Client: The target is the reverse transcriptase zinc-binding domain-containing protein from Sorghum bicolor.

Target sequence: MYHLFFICPFSQACWNFVGITWNLNLPHLGMIIDTRISFGNPVFMEVLITACRSIWCHRNNLIFDGKTCSLANWKAHFKHEFGLICIKSKPSRIDSLLLWLKSIS

Starting nanobody, numbered sequentially along its chain: QVQLQESGGGLVQAGGSLRVSCAASGRTSSIQIMAWFRQAPGKEREFLAAMHKDGRAEYGDSVRGRFTISRDYAKNSVDLQLDGLRPEDTAVYYCAALSFDNNYDNPGPKIYWGQGTQVTVSS

In silico complex, binder last:
Amino acid sequence: MYHLFFICPFSQACWNFVGITWNLNLPHLGMIIDTRISFGNPVFMEVLITACRSIWCHRNNLIFDGKTCSLANWKAHFKHEFGLICIKSKPSRIDSLLLWLKSIS
Amino acid sequence: QVQLQESGGGLVQAGGSLRVSCAASGRTSSIQIMAWFRQAPGKEREFLAAMHKDGRAEYGDSVRGRFTISRDYAKNSVDLQLDGLRPEDTAVYYCAALSFDNNYDNPGPKIYWGQGTQVTVSS
Repeated sequence: MYHLFFICPFSQACWNFVGITWNLNLPHLGMIIDTRISFGNPVFMEVLITACRSIWCHRNNLIFDGKTCSLANWKAHFKHEFGLICIKSKPSRIDSLLLWLKSIS
Repeated sequence: QVQLQESGGGLVQAGGSLRVSCAASGRTSSIQIMAWFRQAPGKEREFLAAMHKDGRAEYGDSVRGRFTISRDYAKNSVDLQLDGLRPEDTAVYYCAALSFDNNYDNPGPKIYWGQGTQVTVSS
């Protein structure tokens, strides 16, 4: 599970797309704290959770559906799932979430 | 741009049923999610259900099992069937759409809202 999310080259490409580069020399809590600070945007937790879910879903589709790894497909899935978070969020958070989502498009 | 028009609201007795519809017009091909919300006076807007472009449906916890979201291909609409209505379901019901519009002037994700339709449930 750790290798799947943090070390695998495909997963690293996913993290880089959303603007996250992990410091793998730190303990796991230190990695999260370091990355939250470096990311700097208050939508970090929504990005983190959605990216993790999207990596997991992509791997499940690869295993069960025989699809090849595709960063383009992962990007599309991530944007769609993050969009659902935006539409379901409180009005006070929607603008920040949409602004960030627009920045990676 | 995307325009959303809700219809089907009205007055209904407790225990009754109502169907609200959301018709989309304009640049509808870029719509990825259509969703239903409601807002009662003095309360925050509440998520009810979402219909994904691929046909997946998602529901809010408070309405699971009573409300059903569906797509009507003949009317090009997304409908919410409201069953087992209670006075506390009284609210303005809003349709929303998430679009990934590829407009050169303002590309990227946008959320569009309808004007809402009133649903009133009498005791």

Consultant: Every structure here, and every verdict on binding, is computed rather than measured.

Client: In the first round, are isoleucine in place of the binder's Ala35 and tyrosine in place of Arg56 worth keeping?

Consultant: No, predicted binding falls sharply, and no reliable complex emerges. Ala35 in CDR1 grazes target Ile87, while Arg56 in CDR2 forms a salt bridge with target Glu81. Tyrosine cannot supply that charge, though either edit could be responsible.

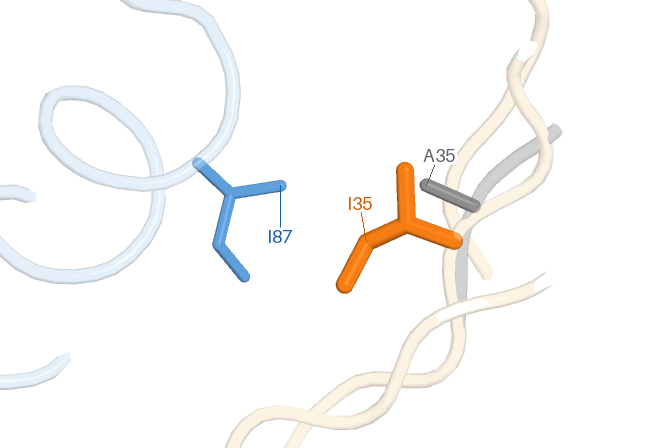
Isoleucine in place of Ala35 near target Ile87, with old side chains gray, new ones orange and target residues blue. Here and below, any dashes link polar atoms that lie close in one sampled model; the text follows the consensus of the predictions, so the two can differ.

Client: How would you classify binding with phenylalanine in place of Ala50 and leucine in place of Ala96?

Consultant: Greatly decreased in the prediction, with no dependable docking. Ala50 in CDR2 brushes target Leu84 and Ala96 in CDR3 rests against target Ile87, so larger side chains may not fit.

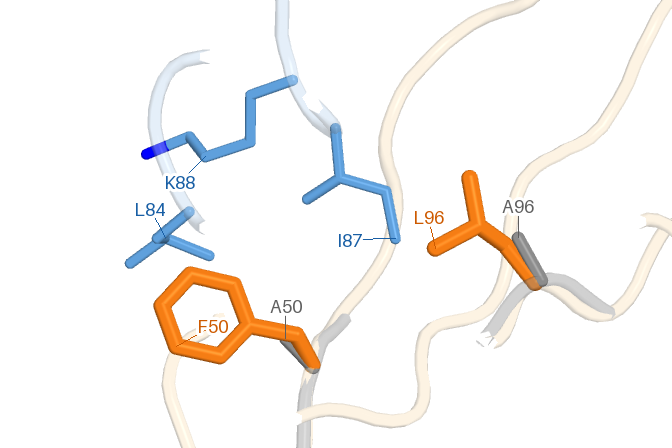
Phenylalanine in place of Ala50 and leucine in place of Ala96, overlaid on the earlier pose by target Leu84, Ile87 and Lys88.

Client: Would lysine in place of Arg56 and leucine in place of Glu58 mature affinity?

Consultant: No, predicted affinity erodes badly, leaving the pose uncertain. Lysine keeps the charge, but may not reproduce arginine's forked grip on target Glu81. Alternatively, position 58, just beside target Leu84, may dislike leucine.

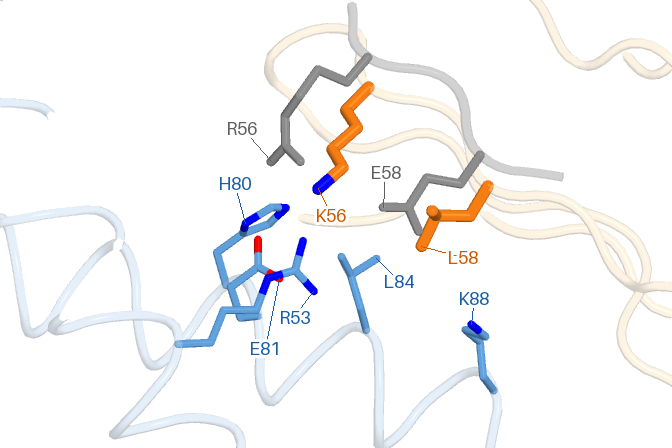
Lysine in place of Arg56 and leucine in place of Glu58, near target Glu81 and Leu84.

Client: With valine in place of Ile33 and histidine in place of Arg56, would binding get stronger?

Consultant: No, it is predicted to weaken greatly, without a trustworthy pose. Valine shortens a CDR1 side chain lying against target His80 and Leu84, and mostly neutral histidine is an unlikely partner for target Glu81.

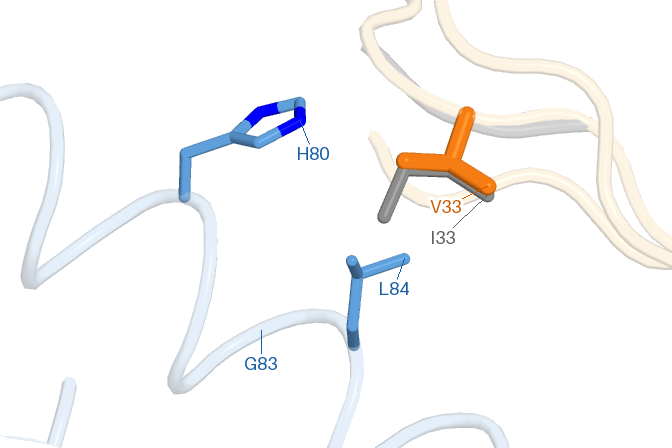
Valine in place of Ile33, by target His80, Gly83 and Leu84.

Client: Are leucine in place of Ile33 and aspartate in place of Phe100 worth adopting?

Consultant: No, predicted binding declines. Leucine keeps target Leu84 but trades His80 for Ile87, which the binder's Ala96 stops touching. In CDR3, aspartate loses the ring's hydrophobic contact with target Leu101 and finds no stable partner.

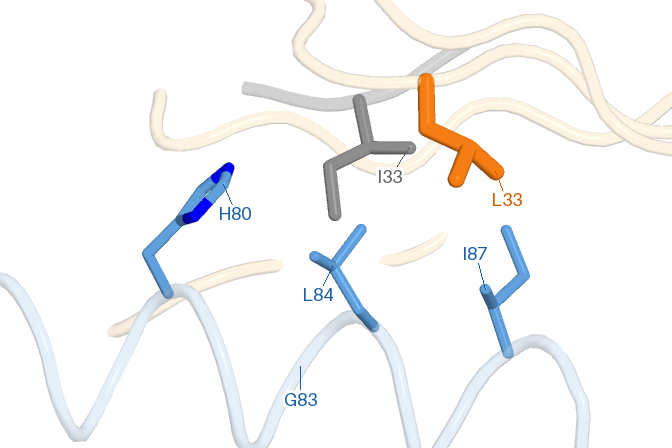
Leucine in place of Ile33, near target His80, Leu84 and Ile87.

Client: What is the effect of histidine in place of Gln32 and phenylalanine in place of Asn106?

Consultant: Modelled binding decreases. Position 32 still touches target His80 but loses its backbone hydrogen bond there. Phenylalanine gives up Asn106's hydrogen bond to target Lys102 for no lasting contact. Either polar loss may matter.

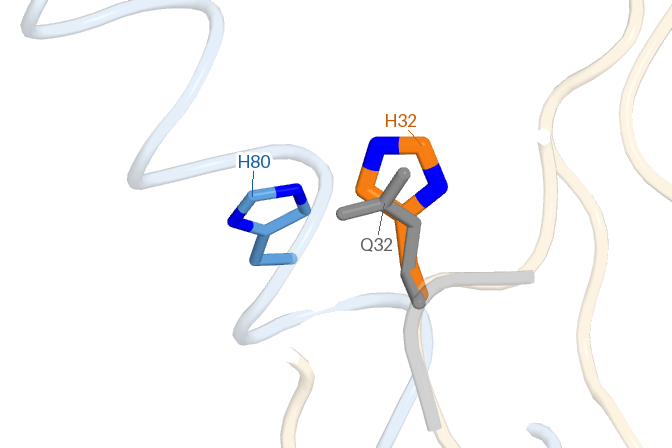
Histidine in place of Gln32, beside target His80.

Client: Do aspartate in place of Glu58 and tryptophan in place of Phe100 count as affinity-maturing?

Consultant: Yes, predicted affinity improves, and this becomes the parent sequence. The larger ring keeps target Leu101 and reaches target Lys79, while position 58 still only skims target Leu84. Tryptophan is the likelier contributor, though the edits come together.

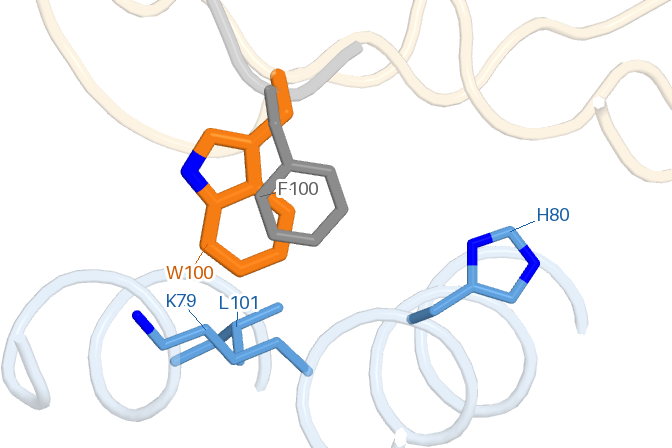
Tryptophan in place of Phe100, with target Lys79, His80 and Leu101.

Client: Would leucine in place of Ala35 and tyrosine in place of Asp58 strengthen binding?

Consultant: No, the prediction is far weaker, with no credible docking. Both add bulk where the parent sequence only grazes target Ile87 and Leu84, so crowding is plausible.

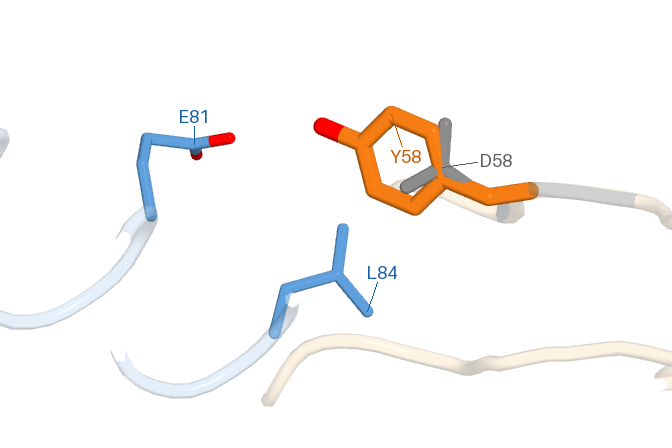
Tyrosine in place of Asp58, overlaid on the earlier pose near target Glu81 and Leu84.

Client: Should we keep phenylalanine in place of the binder's Leu98 and aspartate in place of Pro107?

Consultant: Yes, predicted binding improves, and both join the parent sequence. Phenylalanine still covers target Gly83, whose lack of a side chain probably leaves room for a ring, and adds target Leu101. The binder's Ile111 also gains target Ile94. Position 107 stays marginal to target Lys102, which points toward the ring without proving it.

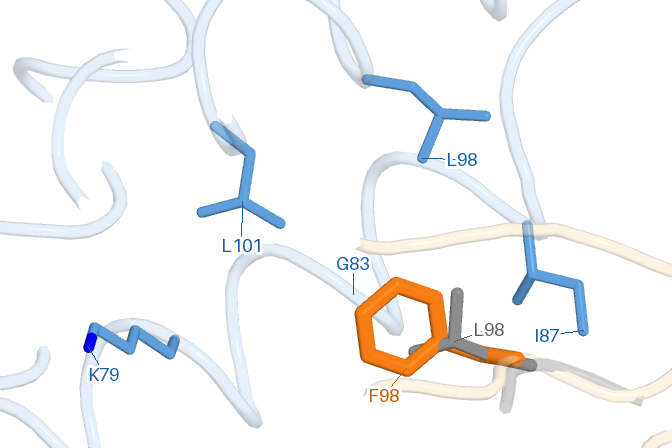
Phenylalanine in place of the binder's Leu98, by target Gly83, Leu98 and Leu101.

Client: How do you classify tyrosine in place of Phe98 with leucine in place of Asp107?

Consultant: Predicted binding is essentially unchanged, so the parent sequence stays. Tyrosine retains the ring's contacts and adds a hydrogen bond to the backbone of target Lys79, with no evident net benefit. Leucine, like aspartate, hardly reaches target Lys102.

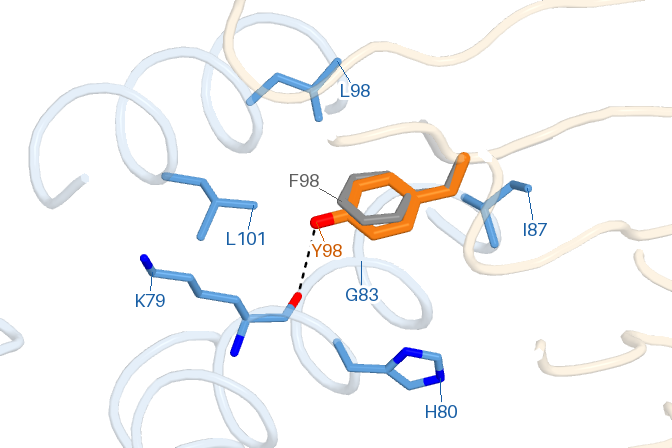
Tyrosine in place of Phe98, near target Lys79, Gly83 and Leu101.

Client: Would proline in place of both Phe98 and Ile111 mature affinity?

Consultant: No, computed affinity drops steeply and the pose becomes unreliable. Besides removing the ring, this replaces an isoleucine nestled among target Cys86, Ile87, Ile94 and Leu98. Prolines may also distort CDR3's backbone.

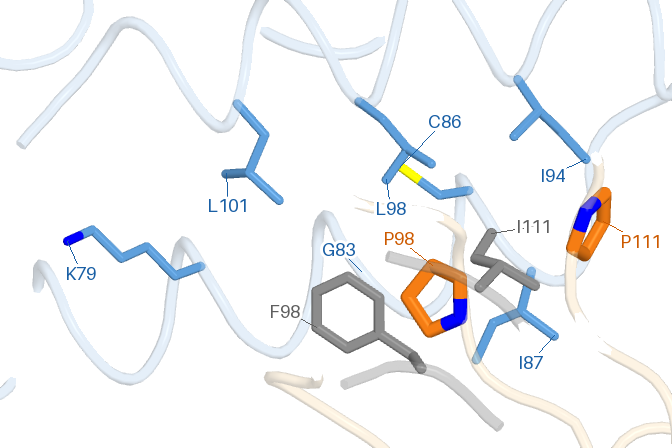
Proline in place of Phe98 and Ile111, near target Gly83, Ile87, Ile94 and Leu101.

Client: Does binding strengthen with glycine in place of Arg56 and leucine in place of Lys110?

Consultant: No, it is expected to weaken greatly, with no convincing complex. Lys110 only brushes target Leu98, so losing the salt bridge to target Glu81 seems the likelier cause.

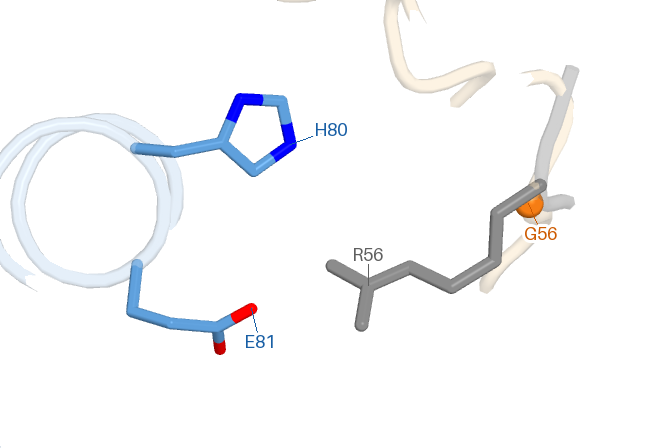
Glycine in place of Arg56, near target His80 and Glu81.

Client: Are glutamate in place of Trp100 and phenylalanine in place of Ile111 worth having?

Consultant: No, predicted binding declines steeply. Glutamate forms a salt bridge with target Lys79 but loses Leu101, and phenylalanine keeps only Ile87 of isoleucine's partners. The binder's Ile33, Ala35 and Phe47 now meet target Ile87, while Ala96 leaves it and Pro109 leaves target Leu98, suggesting a shifted fit.

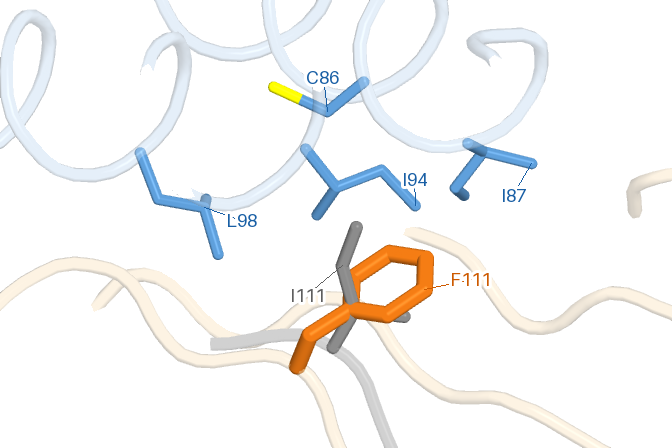
Phenylalanine in place of Ile111, by target Cys86, Ile87, Ile94 and Leu98.

Client: And the effect of phenylalanine in place of Asp107 with glutamate in place of Gly108?

Consultant: Modelled binding is about unchanged, and neither is kept. Both positions previously skimmed target Lys102. Now phenylalanine lies against target Lys79, Leu101 and Lys102, and glutamate forms a salt bridge with Lys102. But Trp100 trades target Leu101 for His80 and Pro109 loses target Leu98, perhaps cancelling the gains.

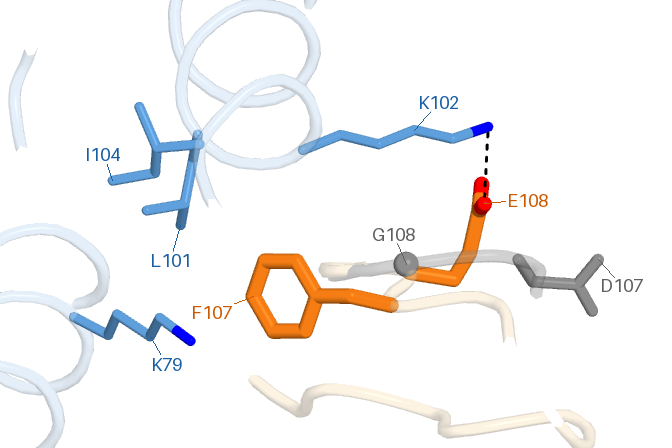
Phenylalanine in place of Asp107 and glutamate in place of Gly108 near target Lys79, Leu101 and Lys102, with the old binder overlaid on the new pose.

Client: Would valine in place of Asp58 and phenylalanine in place of Ile111 be affinity-maturing?

Consultant: No, predicted affinity erodes severely, and docking is uncertain. A ring at 111 again accompanies a large loss, so it may be too bulky for the patch around target Ile87. Valine beside target Leu84 could also contribute.

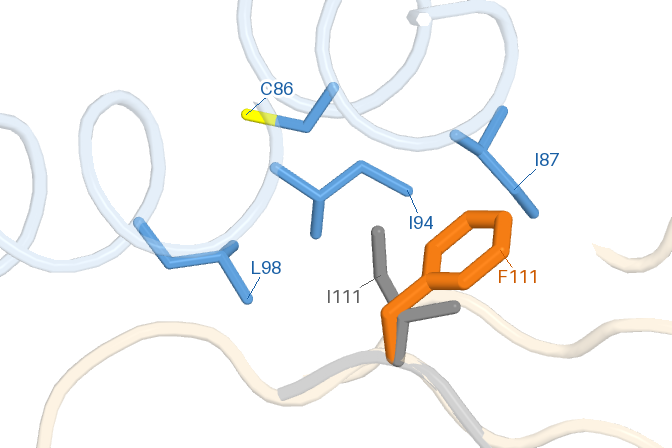
Phenylalanine in place of Ile111, overlaid on the earlier pose by target Cys86, Ile87, Ile94 and Leu98.

Client: With glycine in place of Ala97 and tryptophan in place of Pro109, is binding stronger?

Consultant: No, it is predicted to be much weaker, with no settled pose. Pro109 fits against target Leu98, Leu101 and Lys102, where tryptophan may not. Ala97 scarcely meets target Ile87, but glycine could loosen the loop.

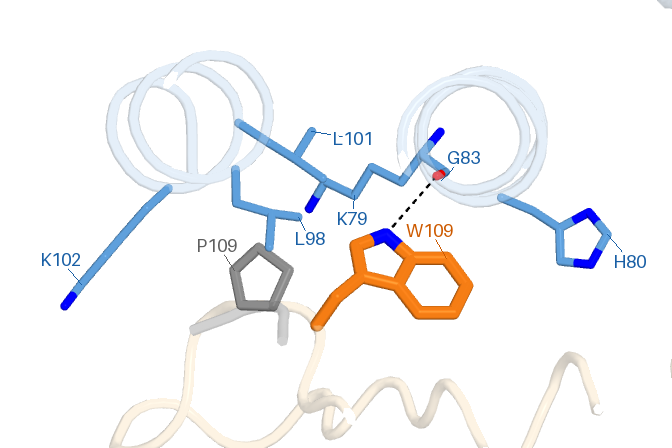
Tryptophan in place of Pro109, near target Leu98, Leu101 and Lys102.

Client: Are phenylalanine in place of Ile33 and methionine in place of Phe98 worth retaining?

Consultant: No, predicted binding declines. Position 33 keeps target Gly83 and Leu84 but loses His80, and methionine exchanges target Leu101 for Leu98. The binder's Gln32 and Trp100 pick up target His80, but His52 loses its hydrogen bond and packing there, and Pro109 loses target Leu98. The rearranged fit seems poorer.

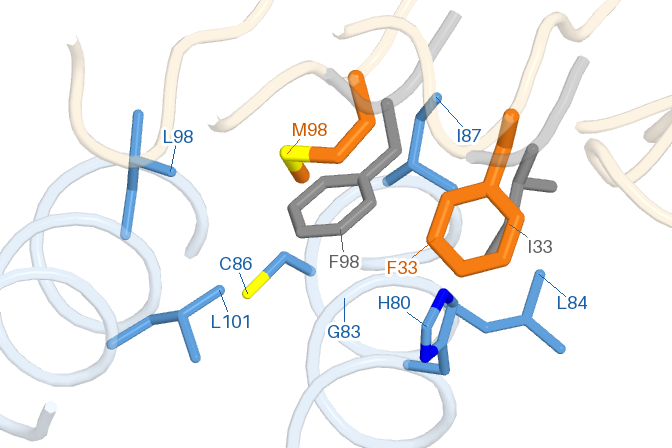
Phenylalanine in place of Ile33 and methionine in place of Phe98, near target His80, Gly83, Leu84 and Leu101.

Client: How would you class isoleucine in place of Ala97 with serine in place of Pro109?

Consultant: Computed binding is greatly decreased. Isoleucine makes no stable contact, and serine keeps only target Leu101, perhaps lacking proline's rigid, nonpolar shape. The binder's Ile33 and His52 lose target His80, although Gln32 gains a hydrogen bond to it and Ile33 and Phe98 reach target Ile87.

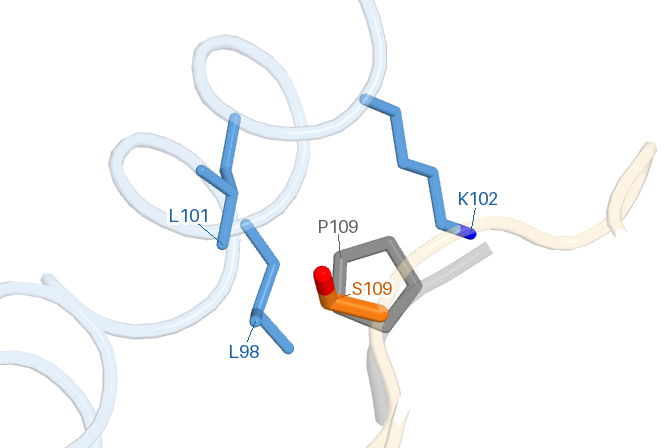
Serine in place of Pro109, by target Leu98, Leu101 and Lys102.

Client: Do alanine in place of Ser99 and threonine in place of Gly108 mature affinity?

Consultant: Yes, predicted affinity rises, and both are kept. The contacts don't explain it: position 99 has no stable partner before or after, and 108 still just grazes target Lys102.

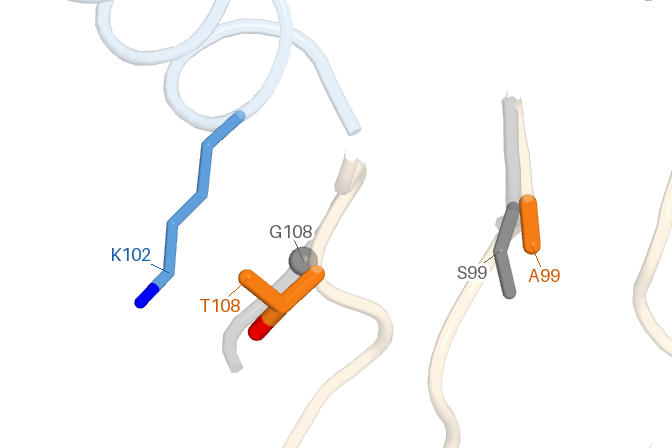
Alanine in place of Ser99 and threonine in place of Gly108, with target Lys102.

Client: Which design is best overall?

Consultant: That one, carrying Asp58, Phe98, Ala99, Trp100, Asp107 and Thr108. It is predicted to bind far better than the start, with a confidently modelled interface.

Final sequence: QVQLQESGGGLVQAGGSLRVSCAASGRTSSIQIMAWFRQAPGKEREFLAAMHKDGRADYGDSVRGRFTISRDYAKNSVDLQLDGLRPEDTAVYYCAAFAWDNNYDNDTPKIYWGQGTQVTVSS

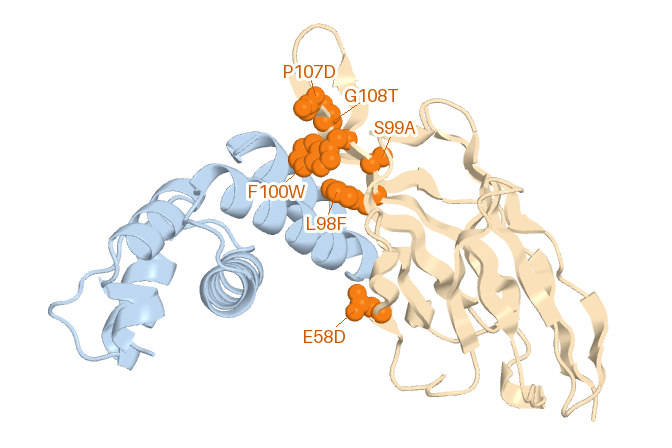
The final complex, with the target pale blue, the binder pale orange and side chains that differ from the start as orange spheres.

Client: What does this target want from a binder?

Consultant: The predictions favor hydrophobic coverage of its helices, largely from CDR3: an aromatic ring at 98 over target Gly83 and Leu101, tryptophan at 100 against target Lys79, Leu101 and Ser105, proline at 109 against target Leu98, Leu101 and Lys102, and isoleucine at 111 among target Cys86, Ile87, Ile94 and Leu98. The binder's Ile33 and His52 hold target His80 and Leu84, Arg56 pairs with target Glu81, and framework Phe37 and Phe47 meet target Ile87 and Lys88.

They disfavor enlarging the binder's alanines at 35, 50 and 96, hydrophobic residues at 58, acids at 100, and replacing Ile33, Arg56, Pro109 or Ile111, though paired edits leave individual blame uncertain. Positions 107 and 108 appear tolerant, and an extra hydrogen bond or salt bridge need not improve predicted binding.